# Nanobody substitutions against a RelE/ParE family toxin

The target was a bacterial type II toxin-antitoxin system RelE/ParE family toxin.

Target sequence: MEWKSSAIRELKSLPKEVVPKITQIVGDLSANPYPHGVKKLSGSEHTFRIREGSYRVVYRITKSSSLIEITRIGHRKDVYVR

Starting nanobody, numbered sequentially along the chain: QVQLVESGGGLVQAGGSLRLSCAASGFDLSDFTIAWYRQAPGKEREWVAAISRRGGYARYADSVKGRFTISRDNAKNTVYLQMNSLKPEDTAVYYCNVNNFGYGFTFKSYWGQGTQVTVSA

Backbone model:
């Protein structure tokens, strides 16, 4: 599993009480990349979104290596604008 | 102090089996998803398997699926990799890994020192 530098910065900017929860659900993607409630994002075959409360995690799966890359982490309102 | 120690590697003939162990100290493995990686000489480290925090989900690389089984014993603070039907291409140093999860104020990945697995033809 890899992280974009921007996704690490986004995680660090979240409220302190939220960070451990987000980190745990991201870690679980290593064992279960398609958890219950996952959505595939339009415009890409390999980009997915999961939710934890009001927060979203966007990740990509590289099919050739089964590599998971965390690309975005943010509040639903912030991710919705983009 | 967070520490991961791999063991159970060795020399084995093709078709043989080995069981690797990853023992953790300084933290509770039950809070973390654990992964196994391997690195052959002159190659990049590749992901092998991962097991969820409670053991309900396990995922395997295609190259090992059906031959390898990841399991955990949270009471022993240990994760296992049972490797069956071993092939020469499974020869590598095997590492267990816990990714950083914002534990305290640090974001770091924890790795063991590795255990060598050698599969002879």

All structures were computed, and every binding outcome is a prediction drawn from them, not a measurement.

## T33H, A50L and I51S

For predicted binding, T33H with A50L and I51S was detrimental relative to the parent, meaning the best design so far. Binder T33 (CDR1) had packed on target G27 and hydrogen-bonded to D28. In CDR2, A50 had rested on target S30 and A31, while I51 grazed A31. The mutant had no reliable pose. Larger side chains at 33 and 50 may have crowded this helix, but the effects were not separable.

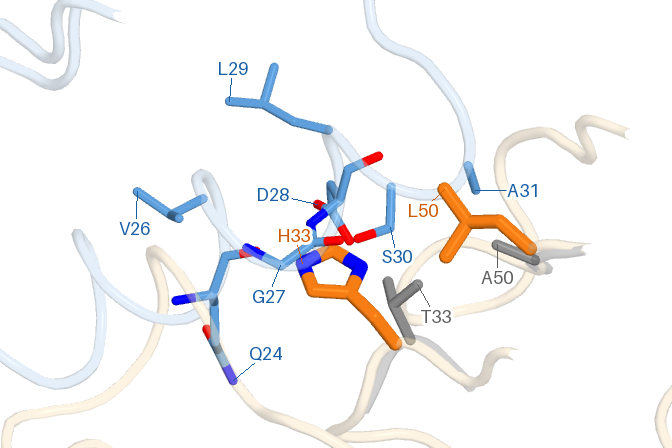
T33H and A50L laid onto the parent's pose near target G27, D28, S30 and A31, with old side chains gray, new ones orange and target residues blue. The close-ups each come from a single predicted structure, whose polar contacts are dashed; a bond that most other predictions lack is treated as absent in the text.

## T33Q

T33Q alone brought a decline in predicted binding. No dependable pose remained in place of threonine's contacts with target G27 and D28. Glutamine can also hydrogen-bond, so its extra length was the likelier problem.

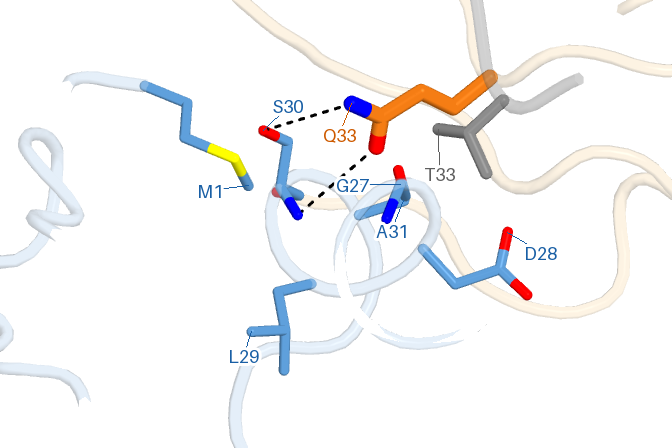
T33Q near target G27, D28 and A31.

## N99E

The N99E mutant was predicted to be an improved binder and became the parent. In CDR3, asparagine had only brushed target M1, whereas glutamate packed against target S30 and hydrogen-bonded to it. Its longer reach probably supplied a polar anchor. Binder N100 and Y103 also gained contact with target G27 and V19, respectively, while F105 left target K16.

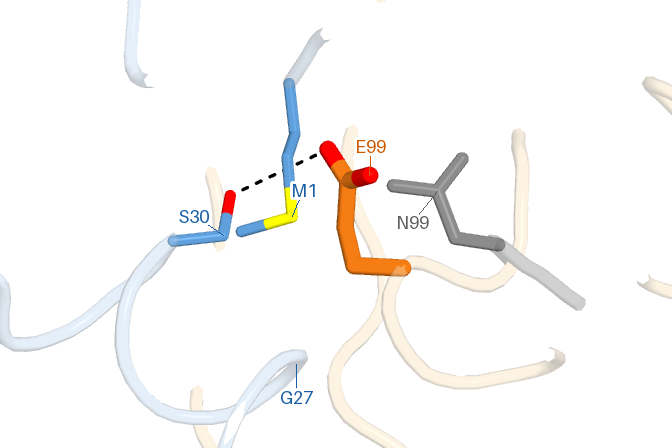
N99E with target M1, G27 and S30.

## I51R

I51R seemed to diminish predicted affinity sharply. Isoleucine had scarcely met target A31, yet the mutant could not be placed confidently. This position usually points into a nanobody's core, where a charge could disturb CDR2.

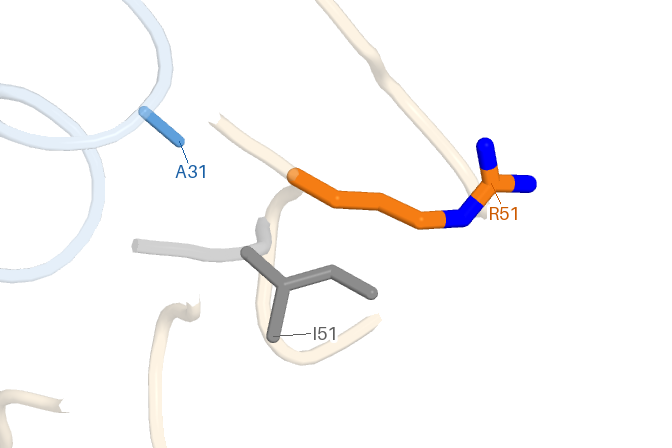
I51R beside target A31.

## F107W

As far as modelled binding went, F107W was neutral, and it was not kept. The CDR3 phenylalanine had packed on target I8, L11 and K12. Tryptophan held no lasting contact, but binder Y103 picked up target L11, perhaps compensating.

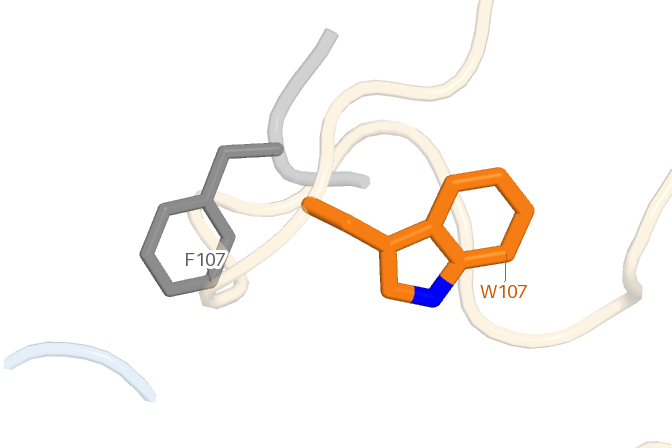
F107W, with the earlier binder laid onto the new pose and no target residue close enough to draw.

## R53K

With R53K, predicted binding was essentially unchanged, and the parent stayed. Lysine preserved this CDR2 position's salt bridge with target D28 but lost the packing on Q24, and binder Y57 slipped off target A31. Those contacts appeared dispensable here.

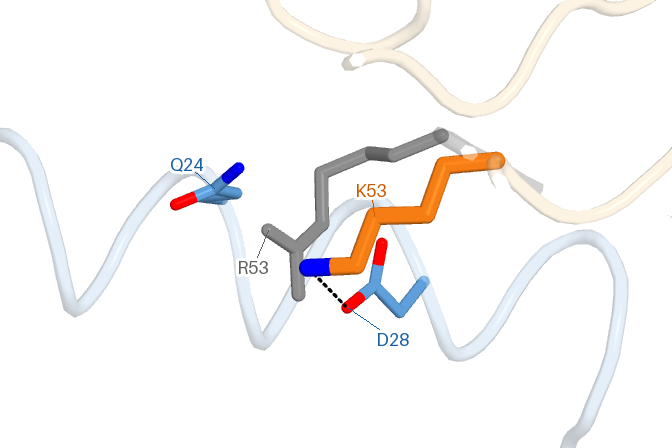
R53K with target Q24 and D28.

## E99L and N100G

The E99L/N100G mutant was computed to be an impaired binder. Binder E99 had bonded to target S30, and N100 had packed on target Q24 and G27. No trustworthy pose emerged. Leucine cannot make that hydrogen bond, a plausible cause, although the glycine could also have contributed.

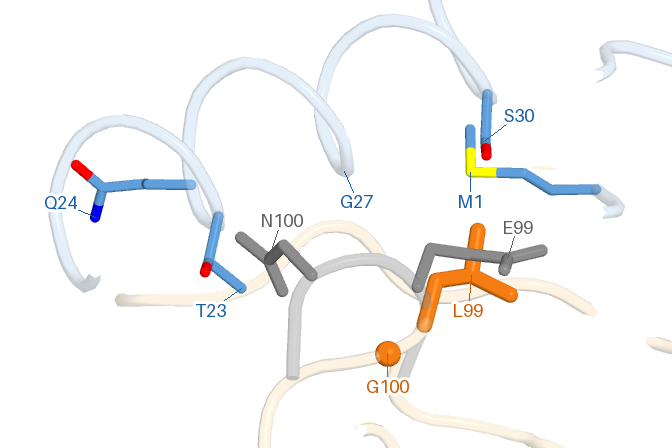
E99L and N100G near target Q24, G27 and S30.

## R53Y and F107I

R53Y with F107I seemed to enhance predicted affinity, and both were carried forward. Tyrosine gave up the salt bridge but packed on target Q24 and D28, with a backbone hydrogen bond to D28. Binder S52 gained a hydrogen bond to target D28, and N100 one to target W3. I107 lost phenylalanine's contacts, and binder Y57, N100 and Y103 each shed one. Closer engagement of target D28 may have outweighed these losses.

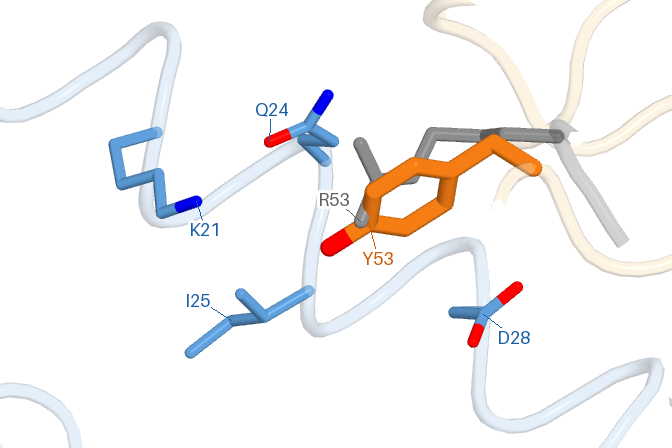
R53Y with target K21, Q24, I25 and D28.

## T33A, Y53H and N100G

For predicted binding, T33A with Y53H and N100G was beneficial, giving a new parent. Alanine still packed on target G27 but relinquished D28. Histidine kept tyrosine's contacts and added a hydrogen bond to target D28, as binder S52 traded its bond for packing. G100 lost asparagine's bond to target W3, and binder F101 replaced Y103 against that tryptophan. Smaller side chains may have allowed a closer fit, though no substitution could be credited individually.

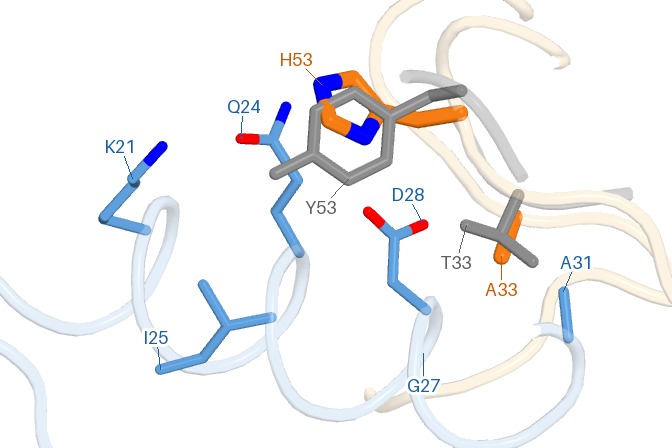
Y53H and T33A near target Q24, G27 and D28.

## E99L and K108P

E99L with K108P produced a steep decline in predicted binding. Leucine retained target G27 but lost both packing and hydrogen bonding with S30. In CDR3, proline dropped lysine's faint contact with target M1 and W3, and binder framework residue Y37 lost its bond to the target M1 backbone. A second decline involving E99L suggested that the polar anchor mattered.

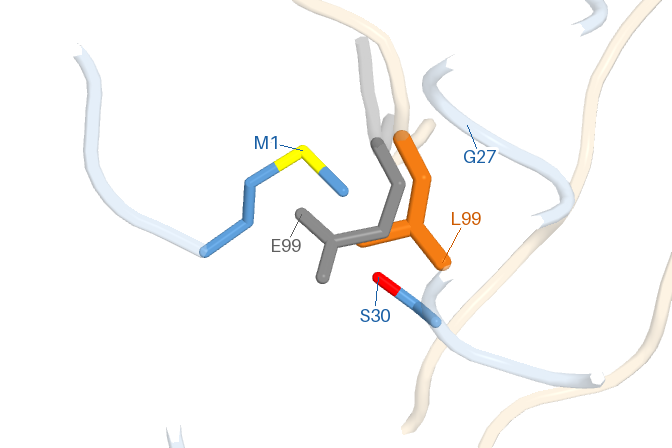
E99L with target M1, G27 and S30.

## R59N and G100W

The R59N/G100W mutant was predicted to be a severely impaired binder. In CDR2, asparagine preserved arginine's bond to the target S30 backbone and its packing on A31 and P33. Glycine had lain lightly against target M1, W3, T23, V26 and G27, whereas tryptophan found no stable contact. Despite gains at binder H53 and I107, Y37 lost its bond to target M1, and E99 its packing on target G27 and S30. Bulk at 100 may have displaced CDR3.

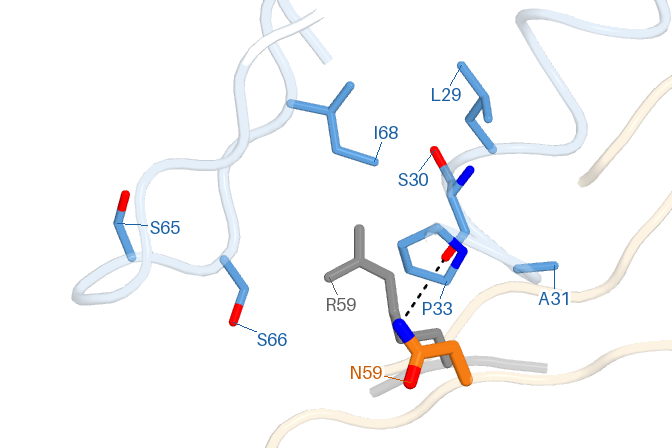
R59N near target S30, A31 and P33.

## Y57F, G100A and F101N

Y57F with G100A and F101N seemed to diminish predicted affinity greatly. F57 (CDR2) kept tyrosine's packing on target A31 and N32. A100 only grazed target T23, and N101 surrendered phenylalanine's packing on target W3, I8 and L11. Binder E99 shifted its packing from target G27 and S30 to M1. Asparagine probably suited the hydrophobic patch poorly, and even alanine may have crowded position 100.

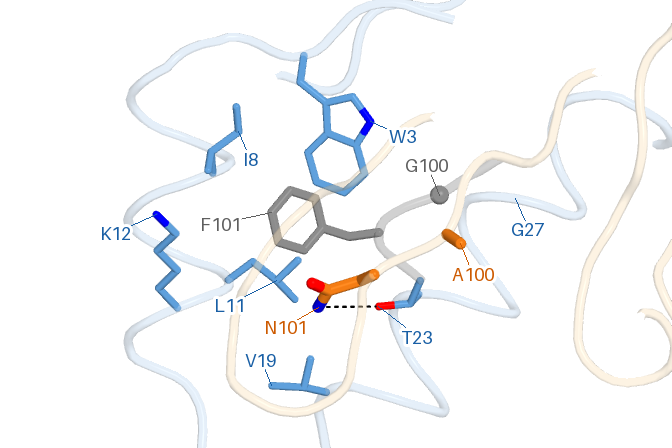
F101N and G100A near target W3, I8, L11 and T23.

## D31S and G102I

In terms of modelled binding, D31S with G102I was beneficial, and the mutant became the parent. Binder S31 (CDR1) kept the backbone hydrogen bond to target Q24, and neither residue at 102 (CDR3) engaged the target consistently. Binder E99 gained packing on target M1, while F101 lost target I8. These contacts did not clearly explain the gain.

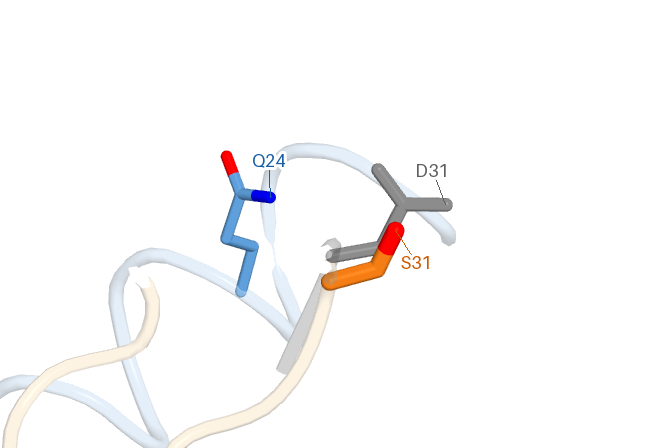
D31S beside target Q24.

## Y57A and K108P

Y57A with K108P left predicted binding about level, and neither was retained. A57 kept target A31 but lost N32, and P108 lost a glancing contact with target E2. Binder W47 and S52 came off target S66 and D28, respectively. Proline's tolerance here pointed further toward E99L in their earlier pairing.

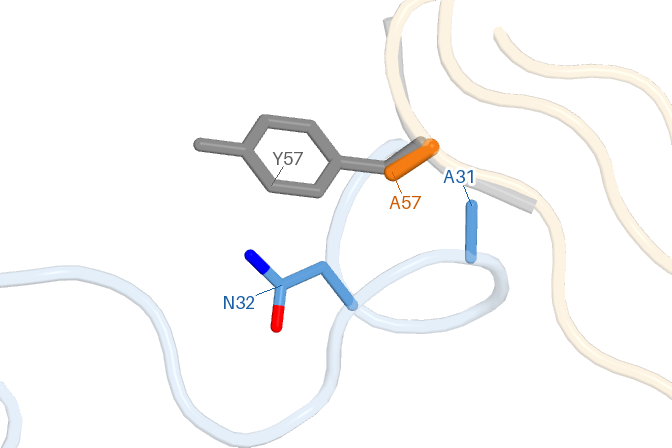
Y57A with target A31 and N32.

## A33P and I102N

The A33P/I102N mutant was computed to be a much poorer binder. Proline added target D28 to alanine's contact with G27, and N102 newly brushed target L11, V19 and T23. Binder H53 and I107 also gained contacts, but E99 lost target M1, and R59 lost a bond to the target S66 backbone. Either substitution might have reshaped its loop.

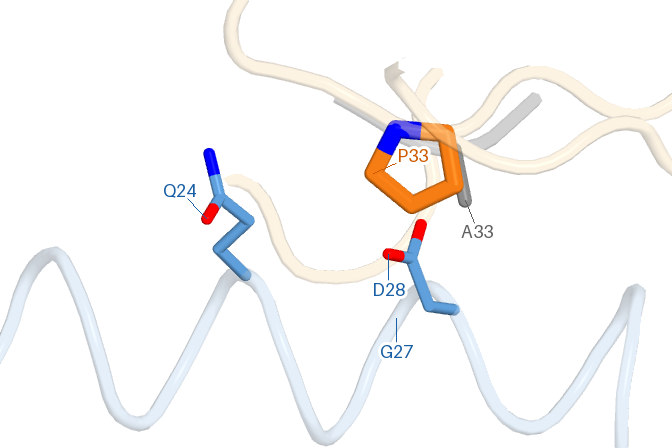
A33P near target Q24, G27 and D28.

## F101V and F105D

F101V with F105D seemed to reduce predicted affinity markedly. Phenylalanine 101 had packed on target L11 and T23, whereas valine hardly reached T23. CDR3 position 105 had no persistent contact before or after. Binder H53 gained a bond to target Q24, but E99 lost its bonds to target M1 and S30. Removing the ring at 101 may have loosened CDR3, though the added charge could also have mattered.

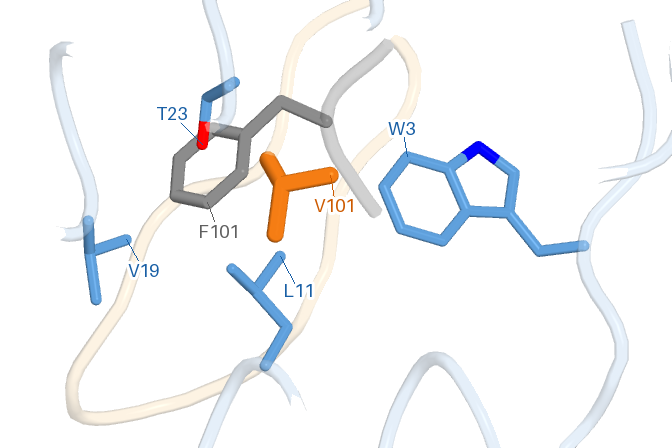
F101V near target W3, L11, V19 and T23.

## The resulting design

The best design was the D31S/G102I mutant, which carried D31S, T33A, R53H, N99E, N100G, G102I and F107I relative to the start. It was predicted to bind far better than the starting nanobody, with a confidently modelled interface.

Final sequence: QVQLVESGGGLVQAGGSLRLSCAASGFDLSSFAIAWYRQAPGKEREWVAAISHRGGYARYADSVKGRFTISRDNAKNTVYLQMNSLKPEDTAVYYCNVEGFIYGFTIKSYWGQGTQVTVSA

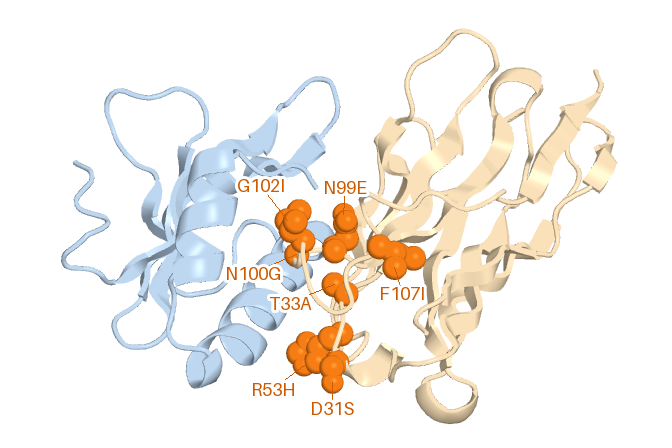
The final complex, with the target pale blue, the binder pale orange and side chains that differ from the start as orange spheres.

## What the target wants

The predictions favored a close fit along the target helix from T23 to A31. The clearest evidence was for glutamate at binder 99, which hydrogen-bonded to target S30 and the M1 backbone. Mostly from combined substitutions, they also favored alanine at binder 33 over target G27, glycine at 100, phenylalanine at 101 against target L11 and T23, and histidine at 53 on target Q24 and D28, where a salt bridge was unnecessary.

Binder Y37, A50 and R59 supplied supporting contacts with target M1, S30, A31 and P33, while positions 57, 107 and 108 appeared more forgiving. The predictions disfavored long side chains at 33 and arginine at 51. They also went against combinations that put leucine at 99, enlarged G100 or removed the ring at 101.